Helical minibinder variants against a Pediococcus SarA/SarZ/Rot-like regulator

The target was a SarA/SarZ/Rot-like helix-turn-helix transcriptional regulator from Pediococcus, or possibly one domain of it: MPNENPMEFVNFSKMYRLFLQTDSHLKTQYSISFEQYRIMAYILSLKKQEATVSDVGHHFDSSSPAISRKIRVLFNLHYIIDHADNHDRRVHWLNLTPEGKQVTDTVSKFLRAKIPGYRNSG

The starting design was a 65-residue minibinder: HLSLKEQIAILKEEKRGINRETGEVMAANDENPSQEKEQKLDDLFYQRSVVEFFIIVLERQLALQ

Co-folded model of the target and the binder:
């Protein structure tokens, strides 16, 4: 019989099921995706707990329009505030609302229980 | 058999490919918006989330060795 490594297939299946459980939990409890959680966790991890849309894009290796699309959902959920810079109105600053911070902290605790050693800043 | 480091490297390359395709679809959608391109972007964002999640899990496994 061929010598297969069933550990690799079992690990993939387990990881995918864990992702599905995580994504479903976030959607049903908080109406967000895993990527949207990561955006909020990133902002919360920063010294001043604020970032420009461009900063977030650079961190996730994604274009500013792609990030803005995700931010619009978070803004509509009242998890993030978007405001123009006082000196350059083309610069948009992002901060978490108290509700957004609470959701981010709660999800981070959930993930730490599911993935030992998980860190909420990517 | 692939090591954890090799698996992570493959997933990071997949993520770069998804990011390139996302940029291309975003640019095309900016030029000529359509519901089909919007759905494609949603699909790509989901695929990226799965890949990112796998990288996180595998990087944690590597760190525990």
């Amino acid at each position: 019989m061929p010598n297969e490594n069933p550990m690799e297939f079992v690990n993939f299946s387990k990881m995918y099921r864990l992702f599905l459980q995580t994504d479903s939990h976030l959607k049903t409890q908080y109406s967000i995706s895993f990527e949207q959680y990561r955006i909020m966790a990133y902002i919360l991890s920063l010294k001043k707990q604020e970032a420009t849309v461009s900063d977030v894009g650079h961190h996730f290796d994604s274009s500013s329009p792609a990030i803005s699309r995700k931010i619009r959902v978070l803004f509509n959920l009242h998890y993030i505030i978007d405001h123009a810079d006082n000196h350059d109105r083309r610069v948009h600053w992002l901060n978490l609302t108290p509700e957004g911070k609470q959701v981010t902290d709660t999800v981070s605790k959930f993930l730490r229980a599911k993935i030992p050693g998980y860190r909420n800043s990517g | 058999h692939l090591s954890l480091k090799e698996q992570i490297a493959i997933l990071k390359e997949e993520k770069r490919g998804i990011n390139r395709e996302t940029g291309e679809v975003m640019a095309a959608n900016d030029e000529n918006p359509s519901q089909e391109k919007e759905q494609k972007l949603d699909d790509l964002f989901y695929q990226r989330s799965v890949v990112e999640f796998f990288i996180i899990v595998l990087e944690r496994q590597l760190a525990l060795q």

The site combined a hydrophobic patch, including target F12, M15, Y16, L18, F19, F34 and I115, with a polar region around target E35, R38, D61, R69 and K70. Binder helix 2 laid V50, F53, F54 and V57 on the patch and paired E38, D42, R48 and E52 with opposite charges. Binder helix 1 reached target D61 through N19, and target P65 and A66 through M26.

All structures and effects on binding were computed rather than measured, with each outcome reflecting how a structure prediction model rated the interface. Each variant was made from and compared with the working design, the best up to that point.

1. R60E, in helix 2, ranked about level with the start. The arginine had rested against target P116 and G117 and hydrogen-bonded to the P116 backbone. Glutamate leaned on target Y118 instead, while binder Y46 gained a hydrogen bond to target Y16. Neither charge seemed preferred beside this target loop, and the edit was not kept.

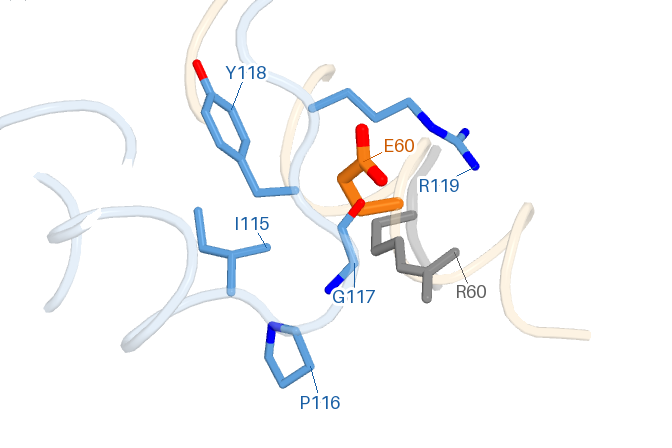
R60E beside target I115 to R119, with the old side chain in gray, the new one in orange and target residues in blue. Each close-up shows one of several predicted models, with close polar atoms joined by dashes; the text goes by what most predictions agree on, which may be fewer bonds.

2. L41V, in helix 2, left predicted binding essentially unchanged. Leucine had only grazed target R69, and valine sat more firmly against it. That closer contact apparently added little by itself, and L41 stayed.

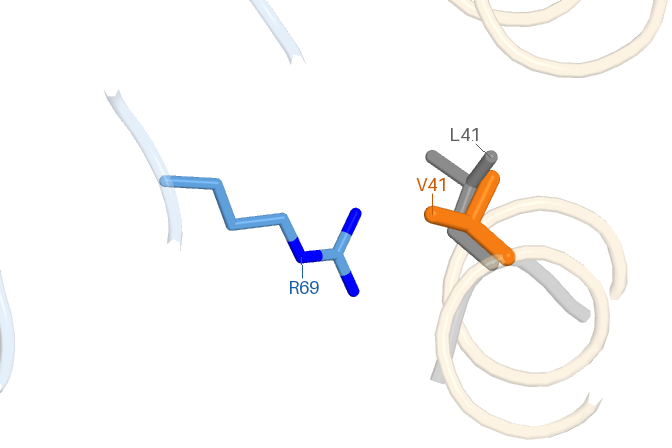
L41V next to target R69.

3. F53Y, in helix 2, was predicted to impair binding severely. Phenylalanine had nestled among target L18, F19, T22, F34 and I115, whereas the variant could not be placed reliably. Tyrosine adds only a hydroxyl, so this largely nonpolar pocket probably lacked either the room or a hydrogen-bond partner for it. F53 was retained.

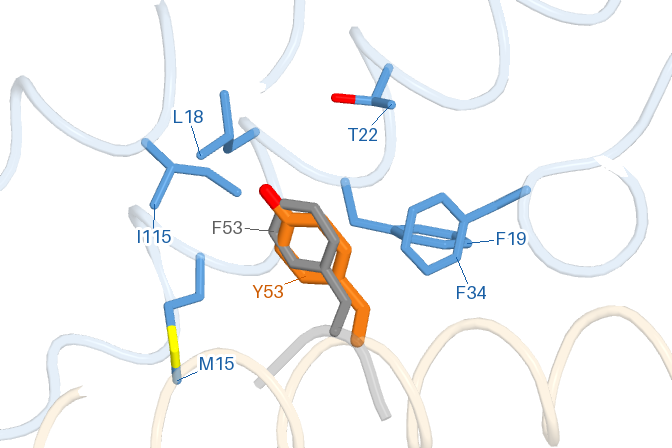
F53Y among target M15, L18, F19, T22, F34 and I115.

4. R60A came out far ahead in the prediction and became the working design. Alanine gave up the arginine's contacts with target P116 but still touched G117. Elsewhere, binder N19 and E52 gained packing against target D61 and R38 respectively, and binder Y46 hydrogen-bonded to target Y16. That bond had also appeared with R60E, so a likelier explanation was that a small side chain let the helix settle against the target loop.

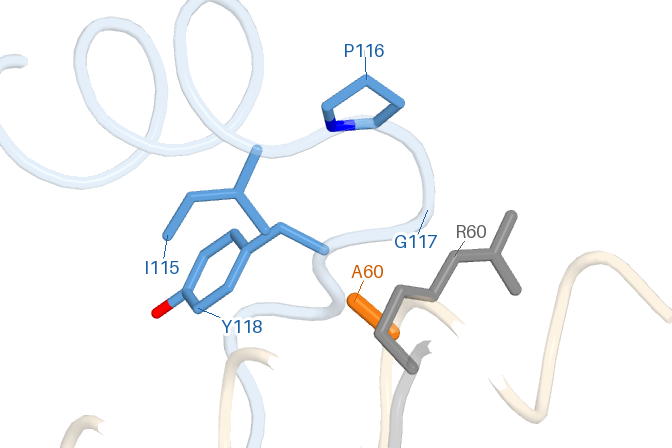
R60A beside target I115, P116, G117 and Y118.

5. L41R, Y46R, R48F and A63S together ranked lower and were dropped. Binder R41 brought a positive charge up to target R69, which lost its salt bridges to binder E38 and D42. Binder R46 gave up the tyrosine's contacts with target Y16 and F19, and F48 could form neither the salt bridge to target E35 nor the hydrogen bond to target S62. Binder S63 did gain a hydrogen bond to the target G117 backbone. Disrupted charge pairing was a plausible cause, though no edit was isolated.

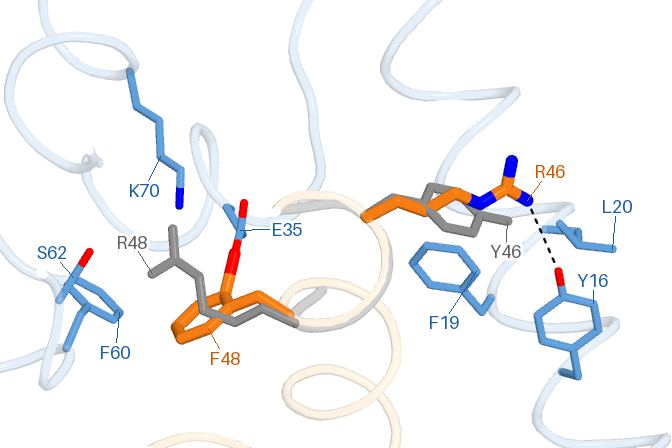
R48F and Y46R with target Y16, F19, L20, E35, F60, S62 and K70.

6. R16M, E38F, F53D and A63G were expected to reduce affinity sharply, and none was kept. No dependable binding mode emerged. Binder R16 and A63 had made only glancing contacts, while E38 had paired with target R69. Burying aspartate in the hydrophobic pocket of binder F53 was the chief suspect, although the other edits may have contributed.

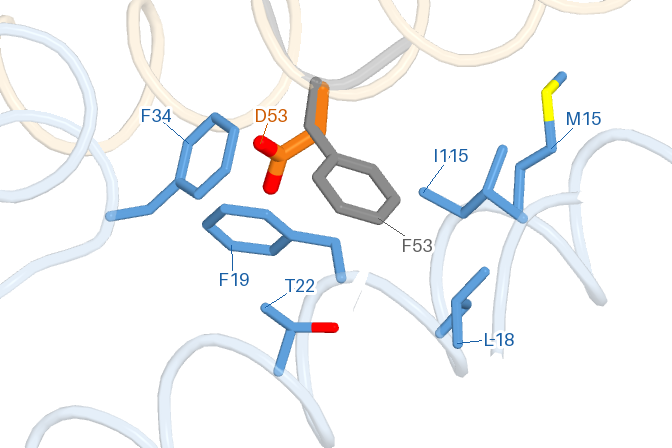
F53D, laid onto the earlier design's pose, among target L18, F19, T22, F34 and I115.

7. N19I, I56T, A60T and A63Y fell far behind in the prediction and were discarded. The binder's placement was uncertain, leaving only the old contacts as a guide. Isoleucine could not reproduce the hydrogen bond from binder N19 to the target D61 backbone, and T56 put a polar group where isoleucine had met target F34, R38 and Y118. The larger binder residues at 60 and 63 may also have crowded target G117.

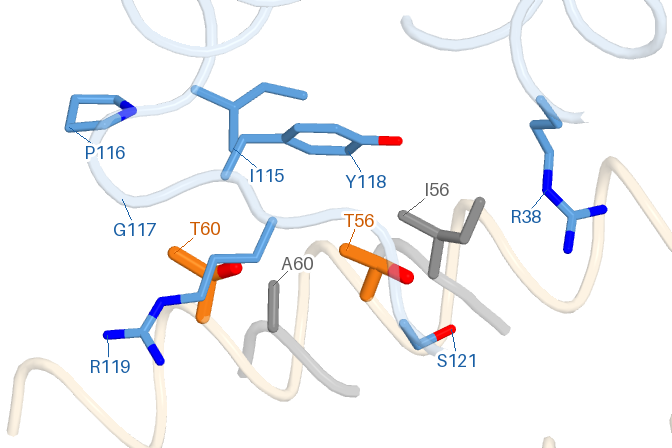
I56T and A60T near target R38, I115, P116, G117 and Y118.

8. E52N, F53H, I56A and A63L ranked far lower, and the working design stood. The model found no convincing arrangement for the complex. The edits removed the charge that paired with target R38, made the pocket residue more polar, and trimmed the side chain lying on target F34 and Y118. Any of these could have mattered.

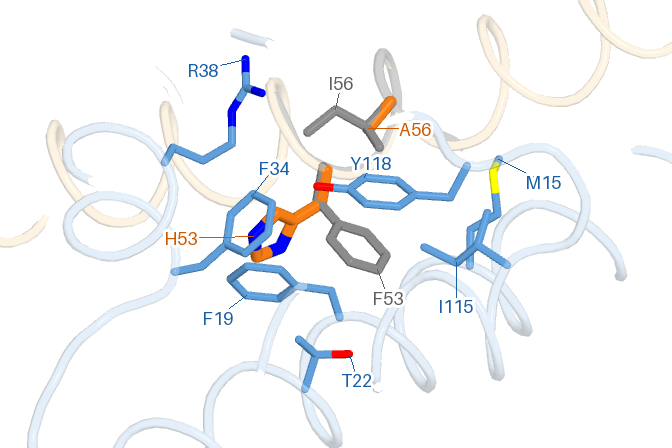
F53H and I56A, laid onto the earlier design's pose, with target F19, F34, R38, I115 and Y118.

9. E38D, Y46F, I56V and A63R made no clear difference to predicted binding and were not adopted. Target R69 lost its salt bridges to binder positions 38 and 42, and V56 did not reach target F34. In exchange, binder F46 spread over target Y16, F19 and L20, and R63 hydrogen-bonded to the target G117 backbone, albeit near the like charge of target R119. Gains and losses may have cancelled, or each may have been small.

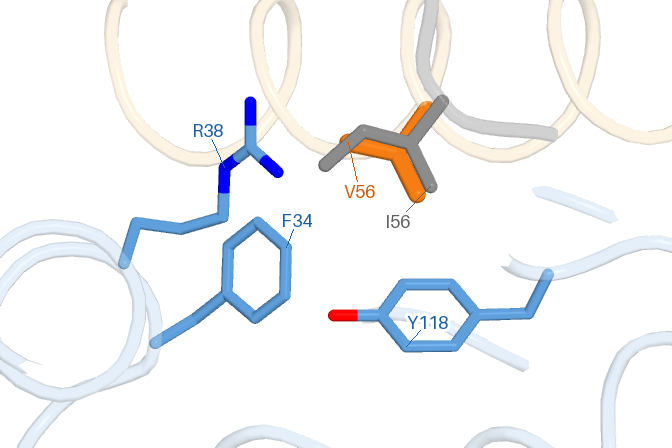
I56V with target F34, R38 and Y118.

10. G23D, L41I, V50M and I56V were predicted to improve binding, and all joined R60A in the working design. In helix 1, D23 hydrogen-bonded to target S63, where glycine had made no lasting contact, and in helix 2, I41 settled against target R69. Binder M50 kept the contacts with target Y16 and F19, and V56 those with target F34, R38 and Y118. Binder R48 moved its hydrogen bond from target S62 to the target F60 backbone, while Y46 lost its bond to target Y16. The added contacts may have helped, but the gain could be assigned only to the set.

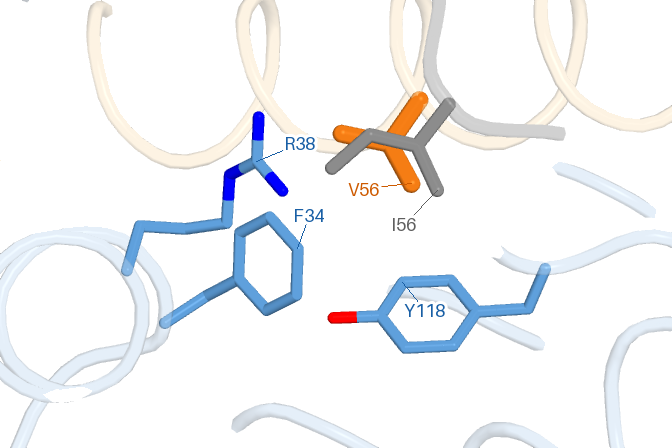
I56V facing target F34, R38 and Y118.

11. E38T, M50Q, V56L and A63S came out behind in the prediction and were set aside. Binder T38 lost the salt bridge to target R69, Q50 stayed on target Y16 and F19, L56 additionally reached target I115, and S63 remained peripheral. A polar amide on the aromatic patch or an awkward fit of leucine might have been responsible, but the contacts gave no clear answer.

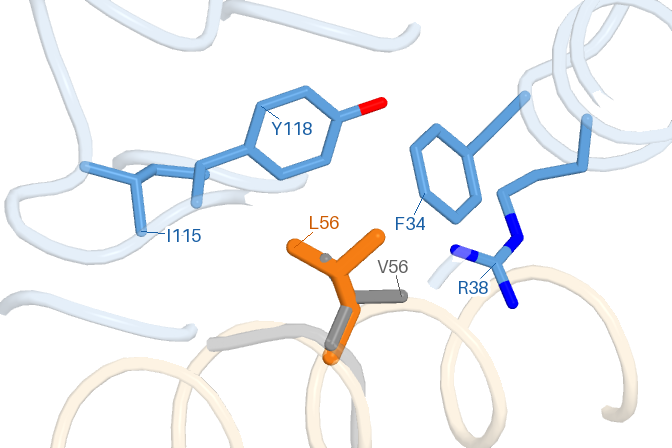
V56L with target F34, R38, I115 and Y118.

12. F45E, in helix 2, ranked about the same and was not carried forward. The ring had lain across target A66, R69 and K70. Glutamate still touched K70 and formed a salt bridge with R69, suggesting that charge pairing could stand in for aromatic packing on this basic surface.

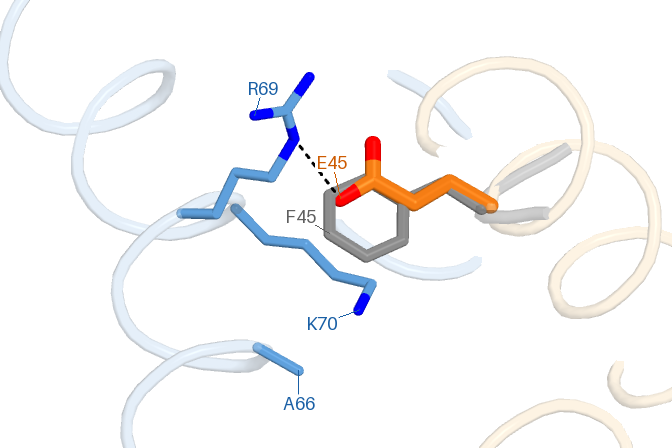
F45E against target A66, R69 and K70.

13. E38R had little effect on expected affinity, so E38 remained. The new arginine found no stable partner, and target R69 lost both that salt bridge and its contact with binder I41. Among other shifts, binder K15 gained a hydrogen bond to the target F60 backbone. The salt bridge from binder position 38 therefore appeared dispensable.

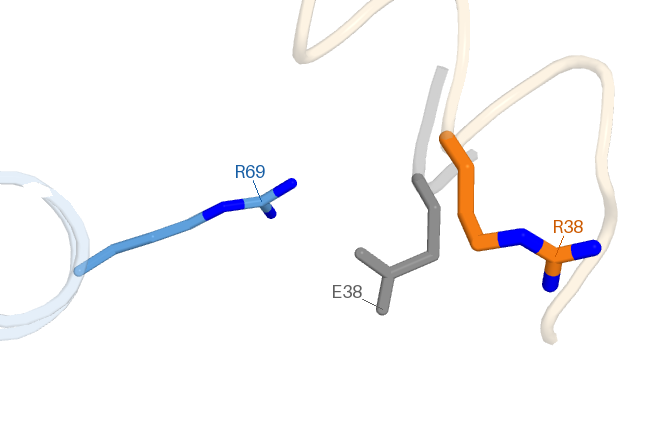
E38R near target R69.

14. F54Y, in helix 2, came out even in the prediction and was not kept. Either ring lay against target F12, M15 and Y16. Unlike binder position 53, this position tolerated a hydroxyl, perhaps because it could point toward solvent.

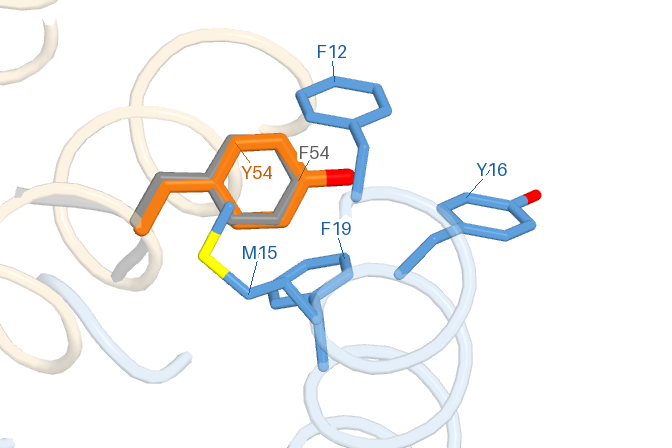
F54Y with target F12, M15, Y16 and F19.

15. S49A, in helix 2, was predicted neither to improve nor to impair binding appreciably. In the working design, serine had hydrogen-bonded to the backbone of target F34 and E35, whereas alanine rested on target F19. The nonpolar contact may have made up for the lost bonding. S49 stayed.

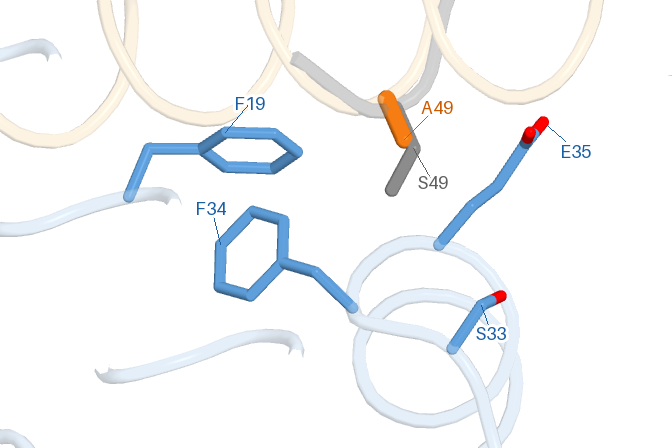
S49A beside target F19, S33, F34 and E35.

16. D23T, M26R, F45W and A60L ranked much lower and were dropped, with no trustworthy model of the complex. Binder D23 had bonded to target S63, and M26 had covered target P65, A66 and R69, where an arginine could have met repulsion. Tryptophan added bulk near the same target helix, and leucine replaced the small residue beside target G117. Their separate effects were unresolved.

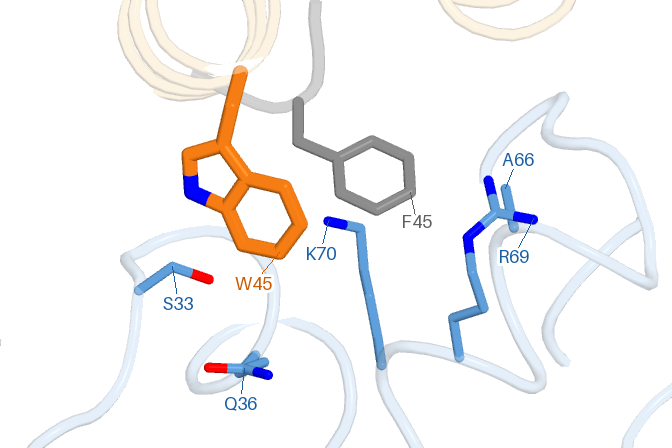
F45W with target S33, Q36, A66, R69 and K70.

17. F53I was expected to reduce affinity, and F53 was retained. Isoleucine still met target L18, F19, T22 and F34 but no longer reached I115, and binder E52 came close to the like charge of target E35. The penalty was milder than with tyrosine, consistent with a side chain that suited the pocket's nonpolar character but filled it incompletely.

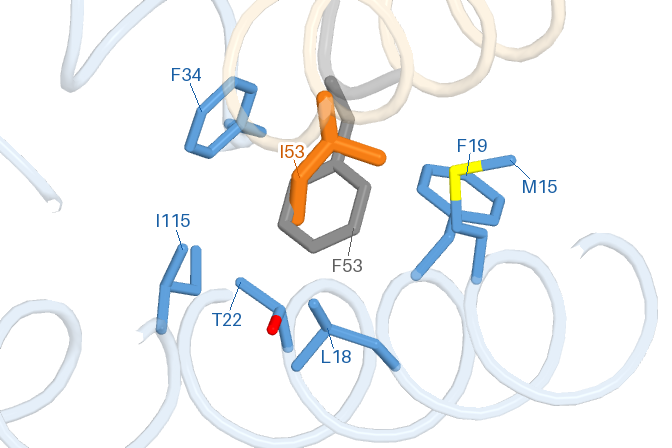
F53I among target M15, L18, F19, T22, F34 and I115.

The best design overall was variant 10, which carried G23D, L41I, V50M, I56V and R60A and ranked far above the start, with a confidently predicted interface: HLSLKEQIAILKEEKRGINRETDEVMAANDENPSQEKEQKIDDLFYQRSMVEFFIVVLEAQLALQ

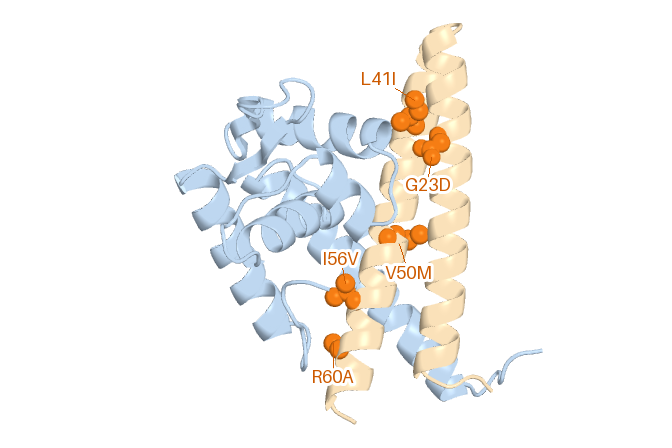
The final complex, with the target in pale blue, the binder in pale orange and side chains that differ from the start as orange spheres.

Against this target, the predictions favored a hydrophobic face on binder helix 2, centered on phenylalanine at 53 in the pocket formed by target L18, F19, T22, F34 and I115. Around it, the best design had aromatic rings at binder 46 and 54, methionine at 50 and valine at 56. Alanine at binder 60, beside target G117, gave the only predicted gain traceable to a single edit.

In the polar region, the favored design paired binder R48 with target E35, E52 with target R38 and D42 with target R69, while N19 and D23 hydrogen-bonded to the target loop from D61 to S63. None of these residues was tested alone. Binder positions 38, 41, 45, 49 and 54 each tolerated a single substitution. The predictions argued most directly against a polar or smaller residue at binder 53. Less certainly, from combined edits, they disfavored bulk at 60, polar residues at 50 and 56, and arginine at 26 or 41 near target R69.